# Nanobody mutations at an interface with succinate dehydrogenase

The target is succinate dehydrogenase, possibly a single domain of it.

Target sequence: MRKILLLTLLLAACSTQSQDAIARGAARSTVTKIVVDRFPGAPVEPVLDCVIDNASATQIYALAADTIGGPTESSIQIVADVVQKPETITCLSTTGLAAVLSGAGA

Starting nanobody, numbered sequentially along the chain: QVQLQESGGGLVQAGGSLRLSCKASGITLSNYHVTWYRQAPGKERELVALIFTNGTTYTVDSVKGRFTISRDNVQNTVYLEMNNLKPEDTAVYYCNAGNFYSAEHYWGQGTQVTVSS

Folding the sequences together gives this model.
Amino acid sequence: MRKILLLTLLLAACSTQSQDAIARGAARSTVTKIVVDRFPGAPVEPVLDCVIDNASATQIYALAADTIGGPTESSIQIVADVVQKPETITCLSTTGLAAVLSGAGA
Amino acid sequence: QVQLQESGGGLVQAGGSLRLSCKASGITLSNYHVTWYRQAPGKERELVALIFTNGTTYTVDSVKGRFTISRDNVQNTVYLEMNNLKPEDTAVYYCNAGNFYSAEHYWGQGTQVTVSS
């Protein structure tokens, strides 16, 4: 009875909200590895933020699955696709422009 | 064999303009993201501008509004148009072609840009 209750509580702790937070953190690690190798010298954090914010939930979980052992061809294709989306390009351009116009990033 | 050749560098007065070219052979540049980097003496190489395979661009804040990257697929060439040049823009400028399937990059030999005050 107590063992079943403890197992139920552990399953509840793996709720959708907790899974999303873990997946986004893991996906960020995978995206970092890909971006650093493909764009040496690029500002990494804006690229990571823009990719994670503009990836679909399915893409996030796929990227998270590659956290260990290095990025697969599938994860590399996902990053390539997301980085080139109009929404992601707007994010990159707006983040840089907003920093310049606000003076806060300067 | 893959070769990138930069050209268009030179000596220019502050406030002047130059257009750099990066012409490729052995690859079709429209299939690559192309990046301009620069390296001043005693400094690390830094990214300046980037054009993606879909033709959209990104330019770093320090040169935004002054530098424009573009691509001519017929000529297999990428350009960096540099306006309102400043002494701090003095560097060797390199073009780089890469893709998302590998960490390999193709580099040009560089072209010197010197901006006098």
């Amino acid at each position: 009875m107590r063992k079943i209750l403890l197992l139920t509580l552990l399953l509840a702790a793996c709720s959708t909200q907790s899974q999303d937070a873990i997946a986004r953190g893991a996906a960020r690690s995978t995206v970092t590895k890909i971006v650093v190798d493909r764009f040496p010298g690029a500002p990494v954090e804006p690229v990571l933020d823009c990719v994670i914010d503009n990836a679909s939930a399915t893409q996030i979980y796929a990227l998270a699955a590659d956290t260990i052992g290095g990025p697969t061809e599938s994860s590399i294709q996902i990053v390539a696709d997301v980085v080139q989306k109009p929404e992601t390009i707007t994010c990159l351009s707006t983040t840089g422009l907003a920093a310049v116009l606000s003076g806060a990033g300067a | 064999q893959v070769q990138l050749q930069e050209s268009g560098g030179g000596l220019v007065q502050a406030g002047g303009s130059l257009r750099l070219s990066c012409k490729a052979s052995g690859i079709t540049l429209s299939n690559y993201h192309v990046t301009w980097y620069r390296q001043a003496p005693g400094k690390e190489r830094e990214l300046v501008a980037l054009i993606f395979t879909n033709g959209t661009t990104y330019t770093v804040d320090s040169v935004k509004g002054r530098f424009t990257i573009s691509r001519d697929n017929v000529q297999n060439t990428v350009y960096l148009e540099m306006n309102n040049l400043k002494p701090e823009d003095t560097a060797v400028y390199y073009c780089n072609a890469g893709n998302f399937y590998s960490a390999e990059h193709y580099w040009g030999q560089g072209t010197q840009v010197t901006v006098s005050s």

All structures and binding effects here were computed rather than measured, and may be mistaken.

## CDR2 and CDR3 near the target's Gln77, Gln84 and Arg38

The first mutant changed the binder's asparagine 54 to aspartate in CDR2 and tyrosine 101 to phenylalanine in CDR3, and was predicted to diminish binding. In the starting design, which remained the baseline, Asn54 hydrogen-bonded to the backbone of the target's Gln84, while Tyr101 touched and hydrogen-bonded to its Gln77. Aspartate lacks asparagine's hydrogen-bond donor, which may have mattered, but no reliable model of the complex emerged.

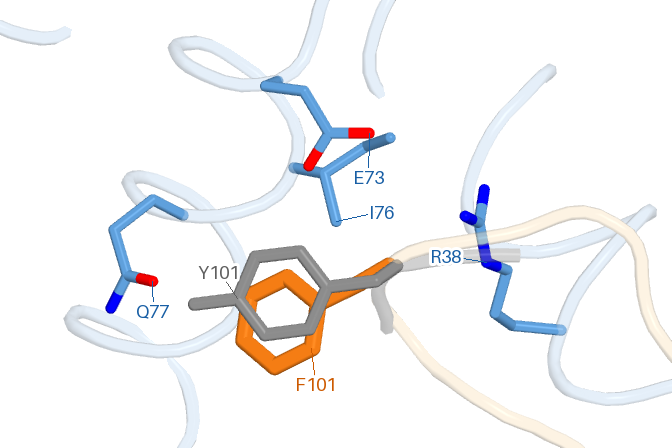
Tyrosine 101 to phenylalanine near the target's Arg38, Glu73, Ile76 and Gln77, with the old side chain gray, the new one orange and target residues blue. Dashes in these pictures mark polar contacts in a single prediction; some don't hold up in repeat predictions, and the text doesn't count them.

Changing leucine 50 to tyrosine in CDR2 and alanine 103 to glycine in CDR3 gave a predicted loss. Leu50 had rested against the target's Phe39, and Ala103 against its Asp37. A larger ring might crowd the first site and glycine might loosen the loop, though the mutant could not be placed with confidence.

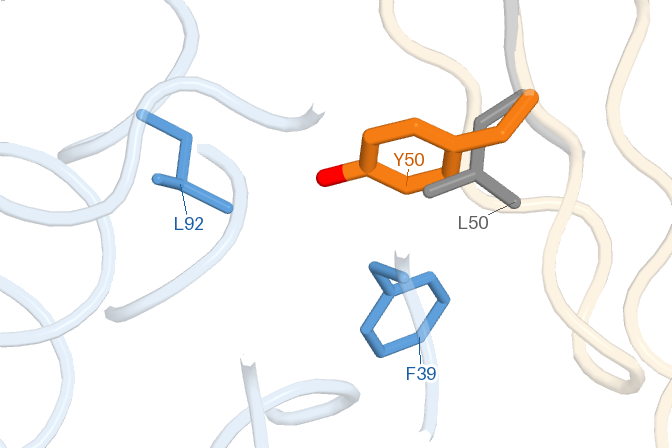
Leucine 50 to tyrosine, overlaid on the baseline pose, near the target's Phe39 and Leu92.

Threonine 53 to isoleucine in CDR2, paired with tyrosine 101 to serine, was inferior by the score. Isoleucine has no hydroxyl to repeat Thr53's hydrogen bond to the target's Gln84, and serine offers little surface to lay against its Gln77. The binding position became uncertain, and either change could have been responsible.

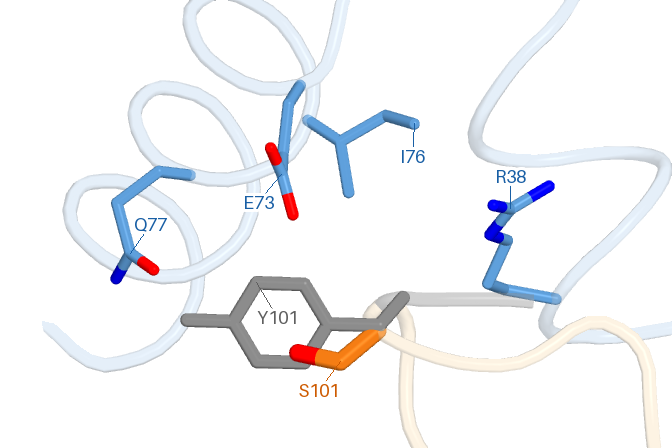
Tyrosine 101 to serine, overlaid on the baseline pose, near the target's Arg38, Ile76 and Gln77.

A CDR3 mutant with asparagine 99 to aspartate and phenylalanine 100 to tyrosine was expected to be a weaker binder. Asn99 had only grazed the target's Arg38, whereas Phe100 lay among its Arg38, Phe39, Ala80 and Val83 and made a backbone hydrogen bond to Arg38. No dependable pose was found, but such largely nonpolar surroundings may suit a hydroxyl poorly.

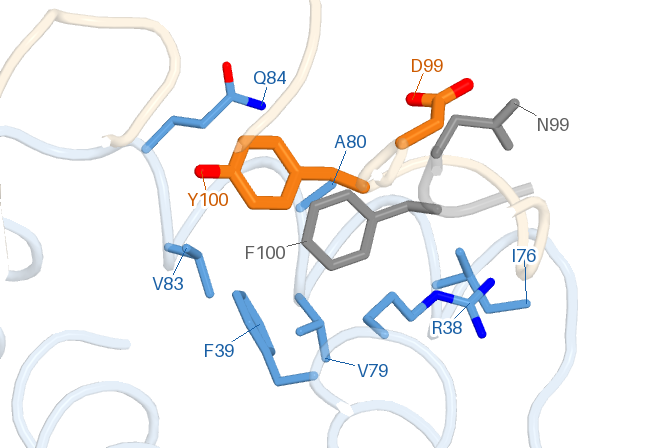
Phenylalanine 100 to tyrosine and asparagine 99 to aspartate, with the target's Arg38, Phe39, Ala80 and Val83.

## CDR2 position 58 and the CDR3 loop

Asparagine 54 to isoleucine with tyrosine 58 to phenylalanine, both in CDR2, left the score about level, and the baseline stayed. Ile54 gave up the hydrogen bond to the target's Gln84, and Phe58 only brushed its Leu92, against which Tyr58 had packed. The binder's Phe52, Asp61 and Ala103 also shed contacts. Apparently none of these interactions was essential in this pose.

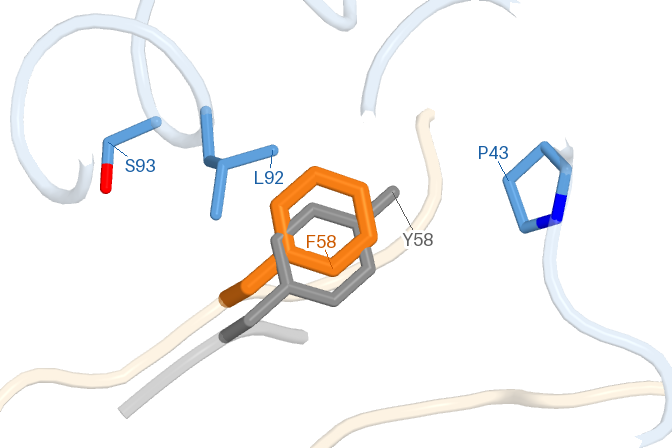
Tyrosine 58 to phenylalanine beside the target's Pro43, Leu92 and Ser93.

A predicted loss followed tyrosine 58 to isoleucine with phenylalanine 100 to aspartate. Rings that had met the target's Leu92 and its Phe39–Ala80–Val83 patch were both gone, and no convincing complex formed in the model. Burying a charge among nonpolar groups is costly, making Asp100 a plausible cause despite the target's nearby Arg38.

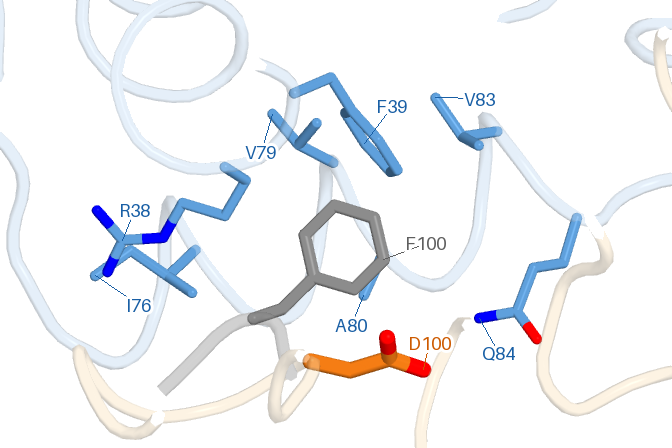
Phenylalanine 100 to aspartate, overlaid on the baseline pose, among the target's Arg38, Phe39, Ala80 and Val83.

Tyrosine 58 to arginine with tyrosine 101 to asparagine was predicted to diminish binding. The tyrosines had lain against the target's Leu92 and Gln77, respectively. Their more polar replacements may have packed less well, although the pose was too uncertain to tell.

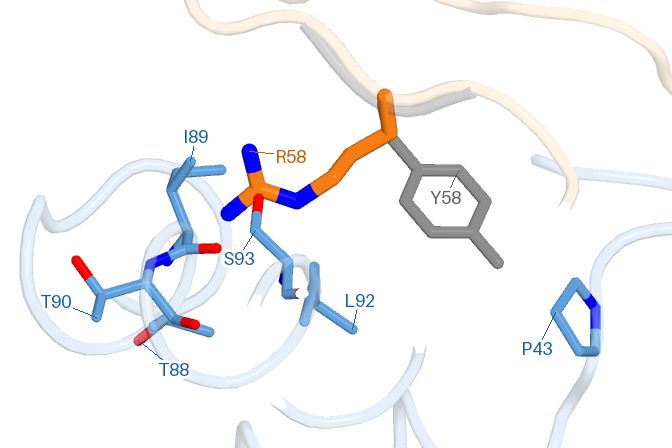
Tyrosine 58 to arginine, overlaid on the baseline pose, near the target's Ile89, Leu92 and Ser93.

Glycine 98 to tyrosine with tyrosine 101 to leucine, both in CDR3, was superior by the score and became the baseline. Gly98 had made no lasting contact, but Tyr98 hydrogen-bonded to the backbone of the target's Arg38 and leaned on its Ser102 and Gly103. The binder's Leu101 lost the hydrogen bond to the target's Gln77, yet packed against Ile76 and Gln77 and bonded to Arg38 through its own backbone.

The nanobody also shifted. Its His33 left the target's Arg38 and Phe39 for Gln84, its Thr35 reached the target's Ser102, and its framework Tyr37 traded a hydrogen bond with the target's Pro40 for one with Ser102. The gain may reflect this whole rearrangement, and neither mutation could be credited alone.

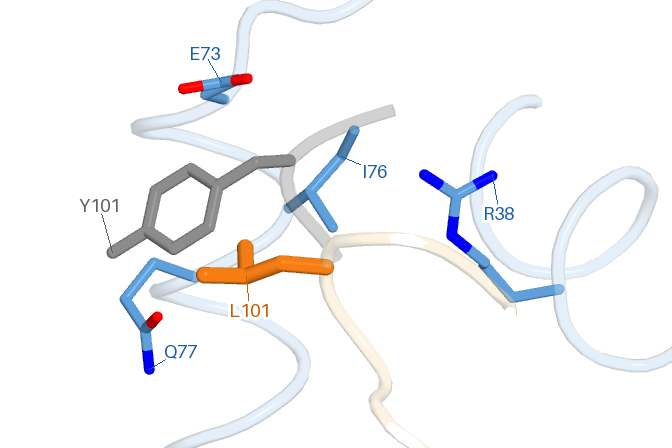
Tyrosine 101 to leucine beside the target's Arg38, Glu73, Ile76 and Gln77.

## CDR1 and CDR2 along the target's Val83, Gln84 and Ile89

Phenylalanine 52 to leucine with asparagine 54 to threonine, both in CDR2, brought a large predicted loss against the new baseline. Phe52 had spanned the target's helical residues Val83, Gln84 and Ile89, while Asn54 touched Gln84 and bonded to it through the backbone. The mutant had no trustworthy pose; perhaps leucine could not cover the same surface as a flat ring.

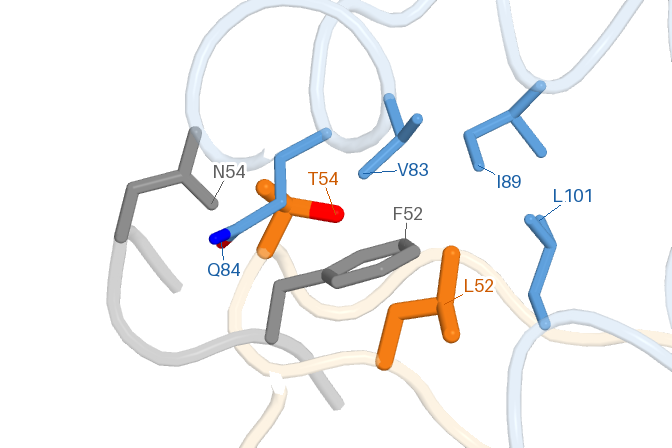
Phenylalanine 52 to leucine and asparagine 54 to threonine, near the target's Val83, Gln84, Ile89 and Leu101.

The mutant combining phenylalanine 52 to glycine and leucine 101 to phenylalanine was far inferior by the score, and could not be positioned reliably. Glycine removed the side chain that had covered the target's Val83 and Ile89, probably leaving a gap. A ring may also have fitted less well than leucine beside the target's Ile76 and Gln77.

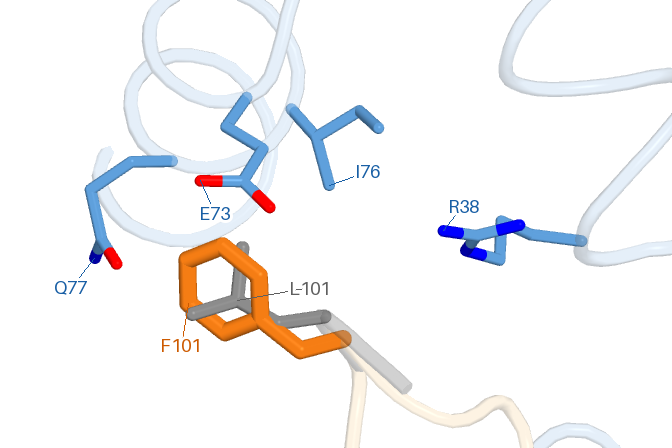
The binder's leucine 101 to phenylalanine, near the target's Arg38, Ile76 and Gln77.

Histidine 33 to phenylalanine in CDR1, with asparagine 54 to threonine, was expected to be a much stronger binder and became the baseline. His33 had touched the target's Gln84, and the less polar Phe33 reached its hydrophobic Val83 as well. Thr54 kept Asn54's interactions with Gln84 and added a side-chain hydrogen bond. The binder's Leu50 gained contact with the target's Leu101, while its Trp107 left the target's Ala104.

Both mutations could have contributed. Since Thr54 was tolerated here, Leu52 was the likelier cause of the earlier loss involving that threonine.

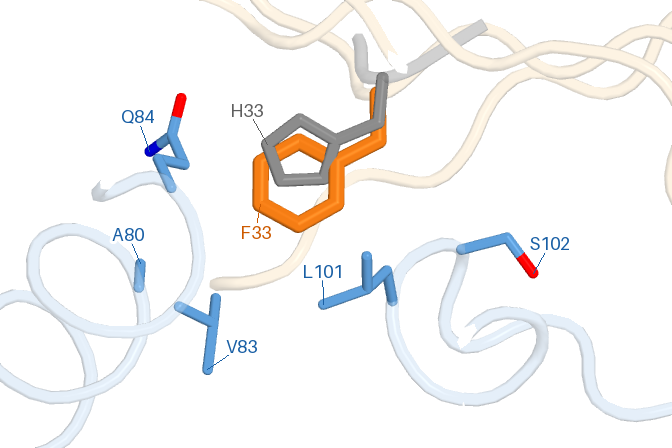
Histidine 33 to phenylalanine near the target's Ala80, Val83, Gln84, Leu101 and Ser102.

Phenylalanine 33 to threonine with phenylalanine 100 to leucine was predicted to diminish binding sharply. Thr33 lost the target's Val83 and Gln84 and merely skimmed its Ser102. Phe100 had filled a pocket formed by the target's Ile34, Arg38, Phe39, Ile76, Val79 and Ala80, of which Leu100 retained only Phe39 and Ala80. Backbone hydrogen bonds from the binder's Thr53 and Thr54 also disappeared, suggesting that smaller side chains loosened the wider interface.

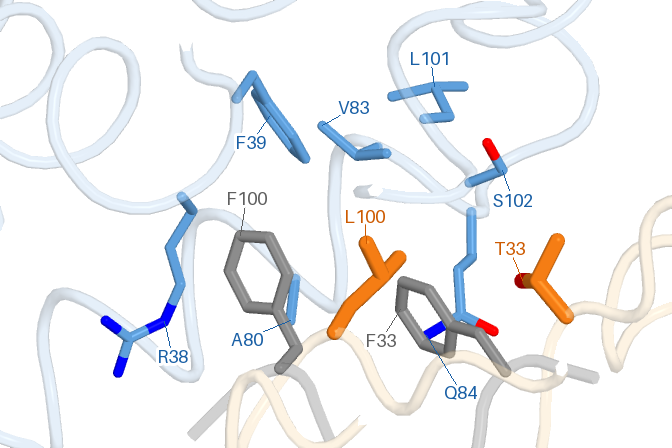
Phenylalanine 100 to leucine and phenylalanine 33 to threonine, with the target's Arg38, Phe39, Ala80, Val83, Gln84 and Ser102.

A large predicted loss came from leucine 50 to phenylalanine with alanine 103 to serine. Phe50 extended Leu50's contact with the target's Leu101 to its Ile89 and Leu97, and Ser103 hydrogen-bonded to its Arg38, which Ala103 had simply touched. Those additions did not explain the result. However, the binder's Phe33 lost the target's Val83, and its Thr35 and Tyr37 lost the target's Ser102, so the bulkier ring may have pried neighboring contacts apart.

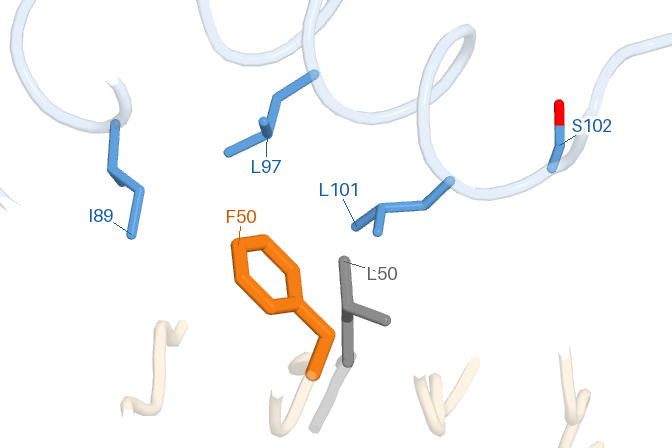
Leucine 50 to phenylalanine among the target's Ile89, Leu97, Leu101 and Ser102.

Phenylalanine 52 to aspartate with threonine 54 to serine was expected to bind much more weakly. In this baseline, Phe52 sat against the target's Gln84, Ile89 and Leu101, a poor setting for a short, charged side chain. Serine could in principle keep Thr54's hydrogen bonds to Gln84, so aspartate seemed the likelier cause, though no credible pose confirmed this.

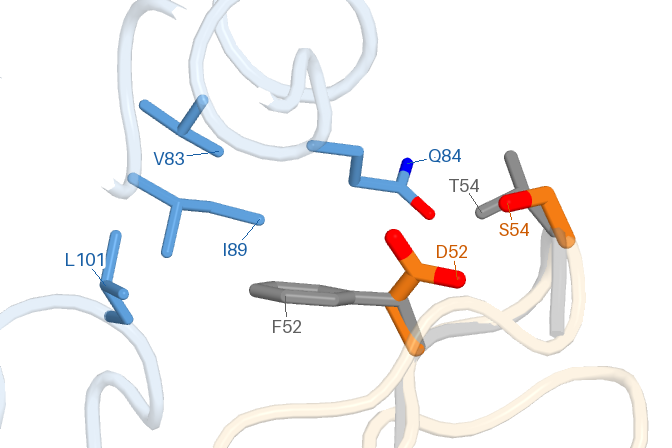
Phenylalanine 52 to aspartate and threonine 54 to serine, overlaid on the baseline pose, near the target's Val83, Gln84, Ile89 and Leu101.

## Around the target's Ala98, Gly103 and Gln84

Tyrosine 58 to histidine, with histidine 105 to glutamate in CDR3, was inferior by the score. Tyr58 now bridged the target's Ile89 and Ala98, but the smaller His58 kept only Ile89. His105 had touched the target's loop residue Gly103 and hydrogen-bonded to its backbone, whereas Glu105 only glanced off the target's Ala104 and Gly105. Both losses plausibly contributed.

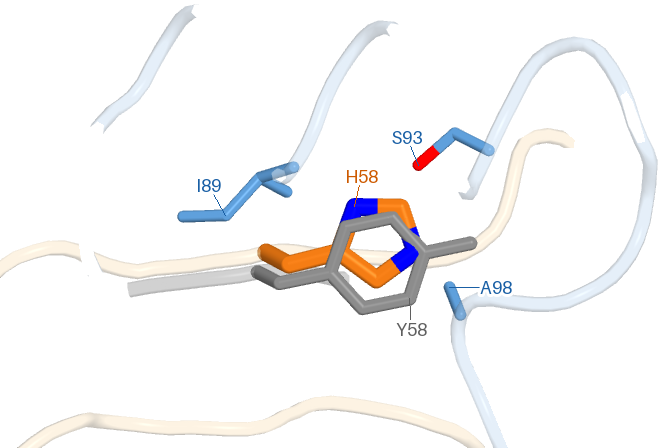
Tyrosine 58 to histidine beside the target's Ile89, Ser93 and Ala98.

Changing tyrosine 58 to aspartate and tyrosine 98 to phenylalanine was predicted to diminish binding greatly, and left the pose unresolved. Asp58 put a charge where a ring had met the target's Ile89 and Ala98. Phe98 lacked the hydroxyl with which Tyr98 bonded to the backbone of the target's Arg38. Either could have unsettled the complex.

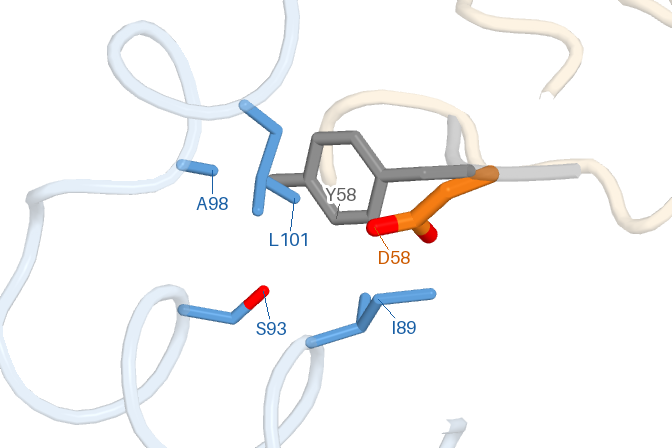
Tyrosine 58 to aspartate, overlaid on the baseline pose, near the target's Ile89, Ser93, Ala98 and Leu101.

Phenylalanine 33 to glutamine with threonine 54 to tyrosine produced a predicted loss. Gln33 exchanged packing against the target's Val83 and Gln84 for hydrogen bonds to the backbone of its Leu101 and Ser102. Tyr54 bonded to the target's Asp81 but lost the side-chain bond to Gln84. Elsewhere, the binder's Thr56 gained a hydrogen bond and its Tyr98 left the target's Ser102. New polar interactions, which must compete with water, apparently did not repay what was lost.

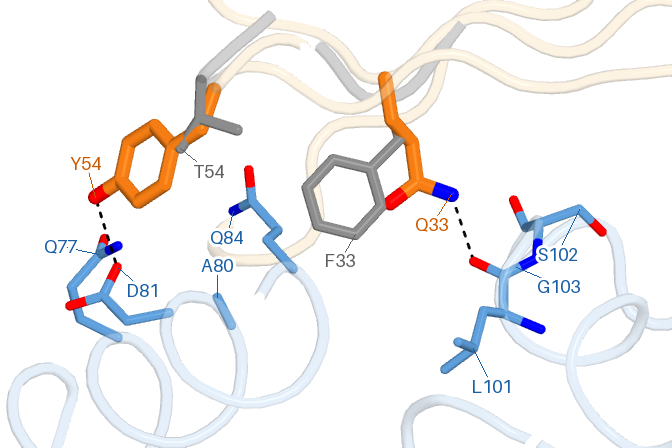
Threonine 54 to tyrosine and phenylalanine 33 to glutamine, with the target's Asp81, Gln84, Leu101 and Ser102.

With threonine 53 to serine and histidine 105 to serine, the nanobody was expected to be a weaker binder. Ser53 preserved Thr53's hydrogen bonds to the target's Gln84. Ser105, however, lost His105's hold on the target's Gly103 and scarcely reached its Gly105, making position 105 the more likely source of the decline.

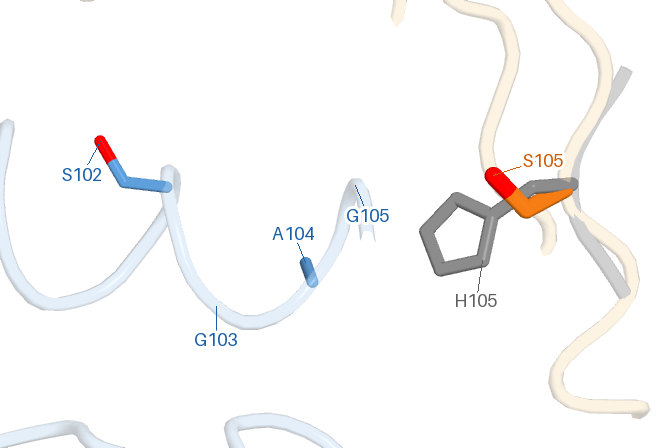
Histidine 105 to serine beside the target's Ser102, Gly103, Ala104 and Gly105.

Tyrosine 58 to tryptophan with tyrosine 98 to aspartate was far inferior by the score. Tryptophan may have been too bulky beside the target's Ile89 and Ala98. Aspartate could hardly reproduce Tyr98's packing against the target's Ser102 and Gly103 or its reach to the Arg38 backbone. Without a reliable model, both explanations remained tentative.

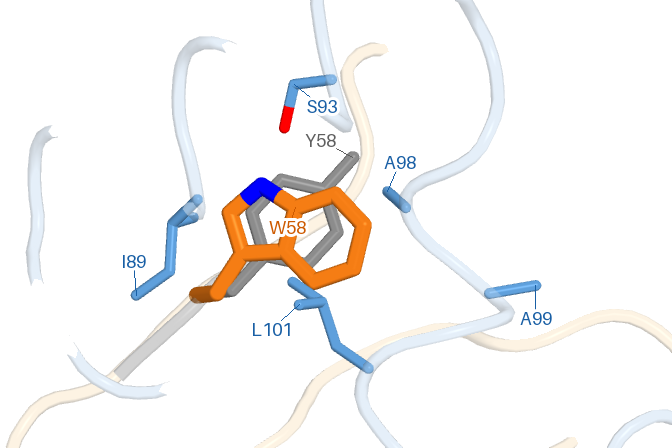
Tyrosine 58 to tryptophan, overlaid on the baseline pose, near the target's Ile89, Ala98, Ala99 and Leu101.

## The whole interface

The best design carried histidine 33 to phenylalanine, asparagine 54 to threonine, glycine 98 to tyrosine and tyrosine 101 to leucine. It was expected to be a much stronger binder than the start, although its interface was modelled with only moderate confidence.

Final sequence: QVQLQESGGGLVQAGGSLRLSCKASGITLSNYFVTWYRQAPGKERELVALIFTTGTTYTVDSVKGRFTISRDNVQNTVYLEMNNLKPEDTAVYYCNAYNFLSAEHYWGQGTQVTVSS

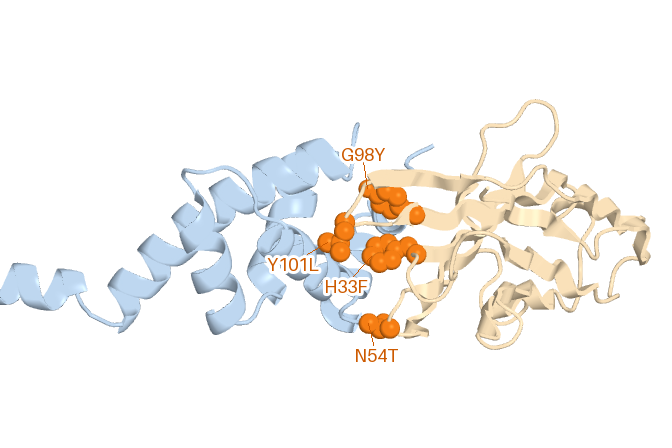
The final complex, with the target pale blue, the binder pale orange and side chains that differ from the start as orange spheres.

Because mutations came in pairs, preferences at single positions remained inferences. The predictions favored hydrophobic anchors on the target's helices: the binder's Phe100 in the pocket around Phe39, Ile76 and Ala80, its Phe52 against Ile89 and Leu101, and its Phe33 against Val83. Leucine suited binder positions 50 and 101, and tyrosine suited position 58, against the target's Ile89 and Ala98.

Around these anchors, the predictions favored well-placed hydrogen bonds. Small hydroxyl-bearing side chains at binder positions 53 and 54 engaged the target's Gln84, Tyr98 reached the backbone of its Arg38, Tyr37 met its Ser102, and His105 held its Gly103.

The predictions argued against shrinking the aromatic anchors, putting charge at binder positions 52, 58, 98 or 100, and adding a ring at position 50. They also disfavored extra contacts won at the expense of the existing fit.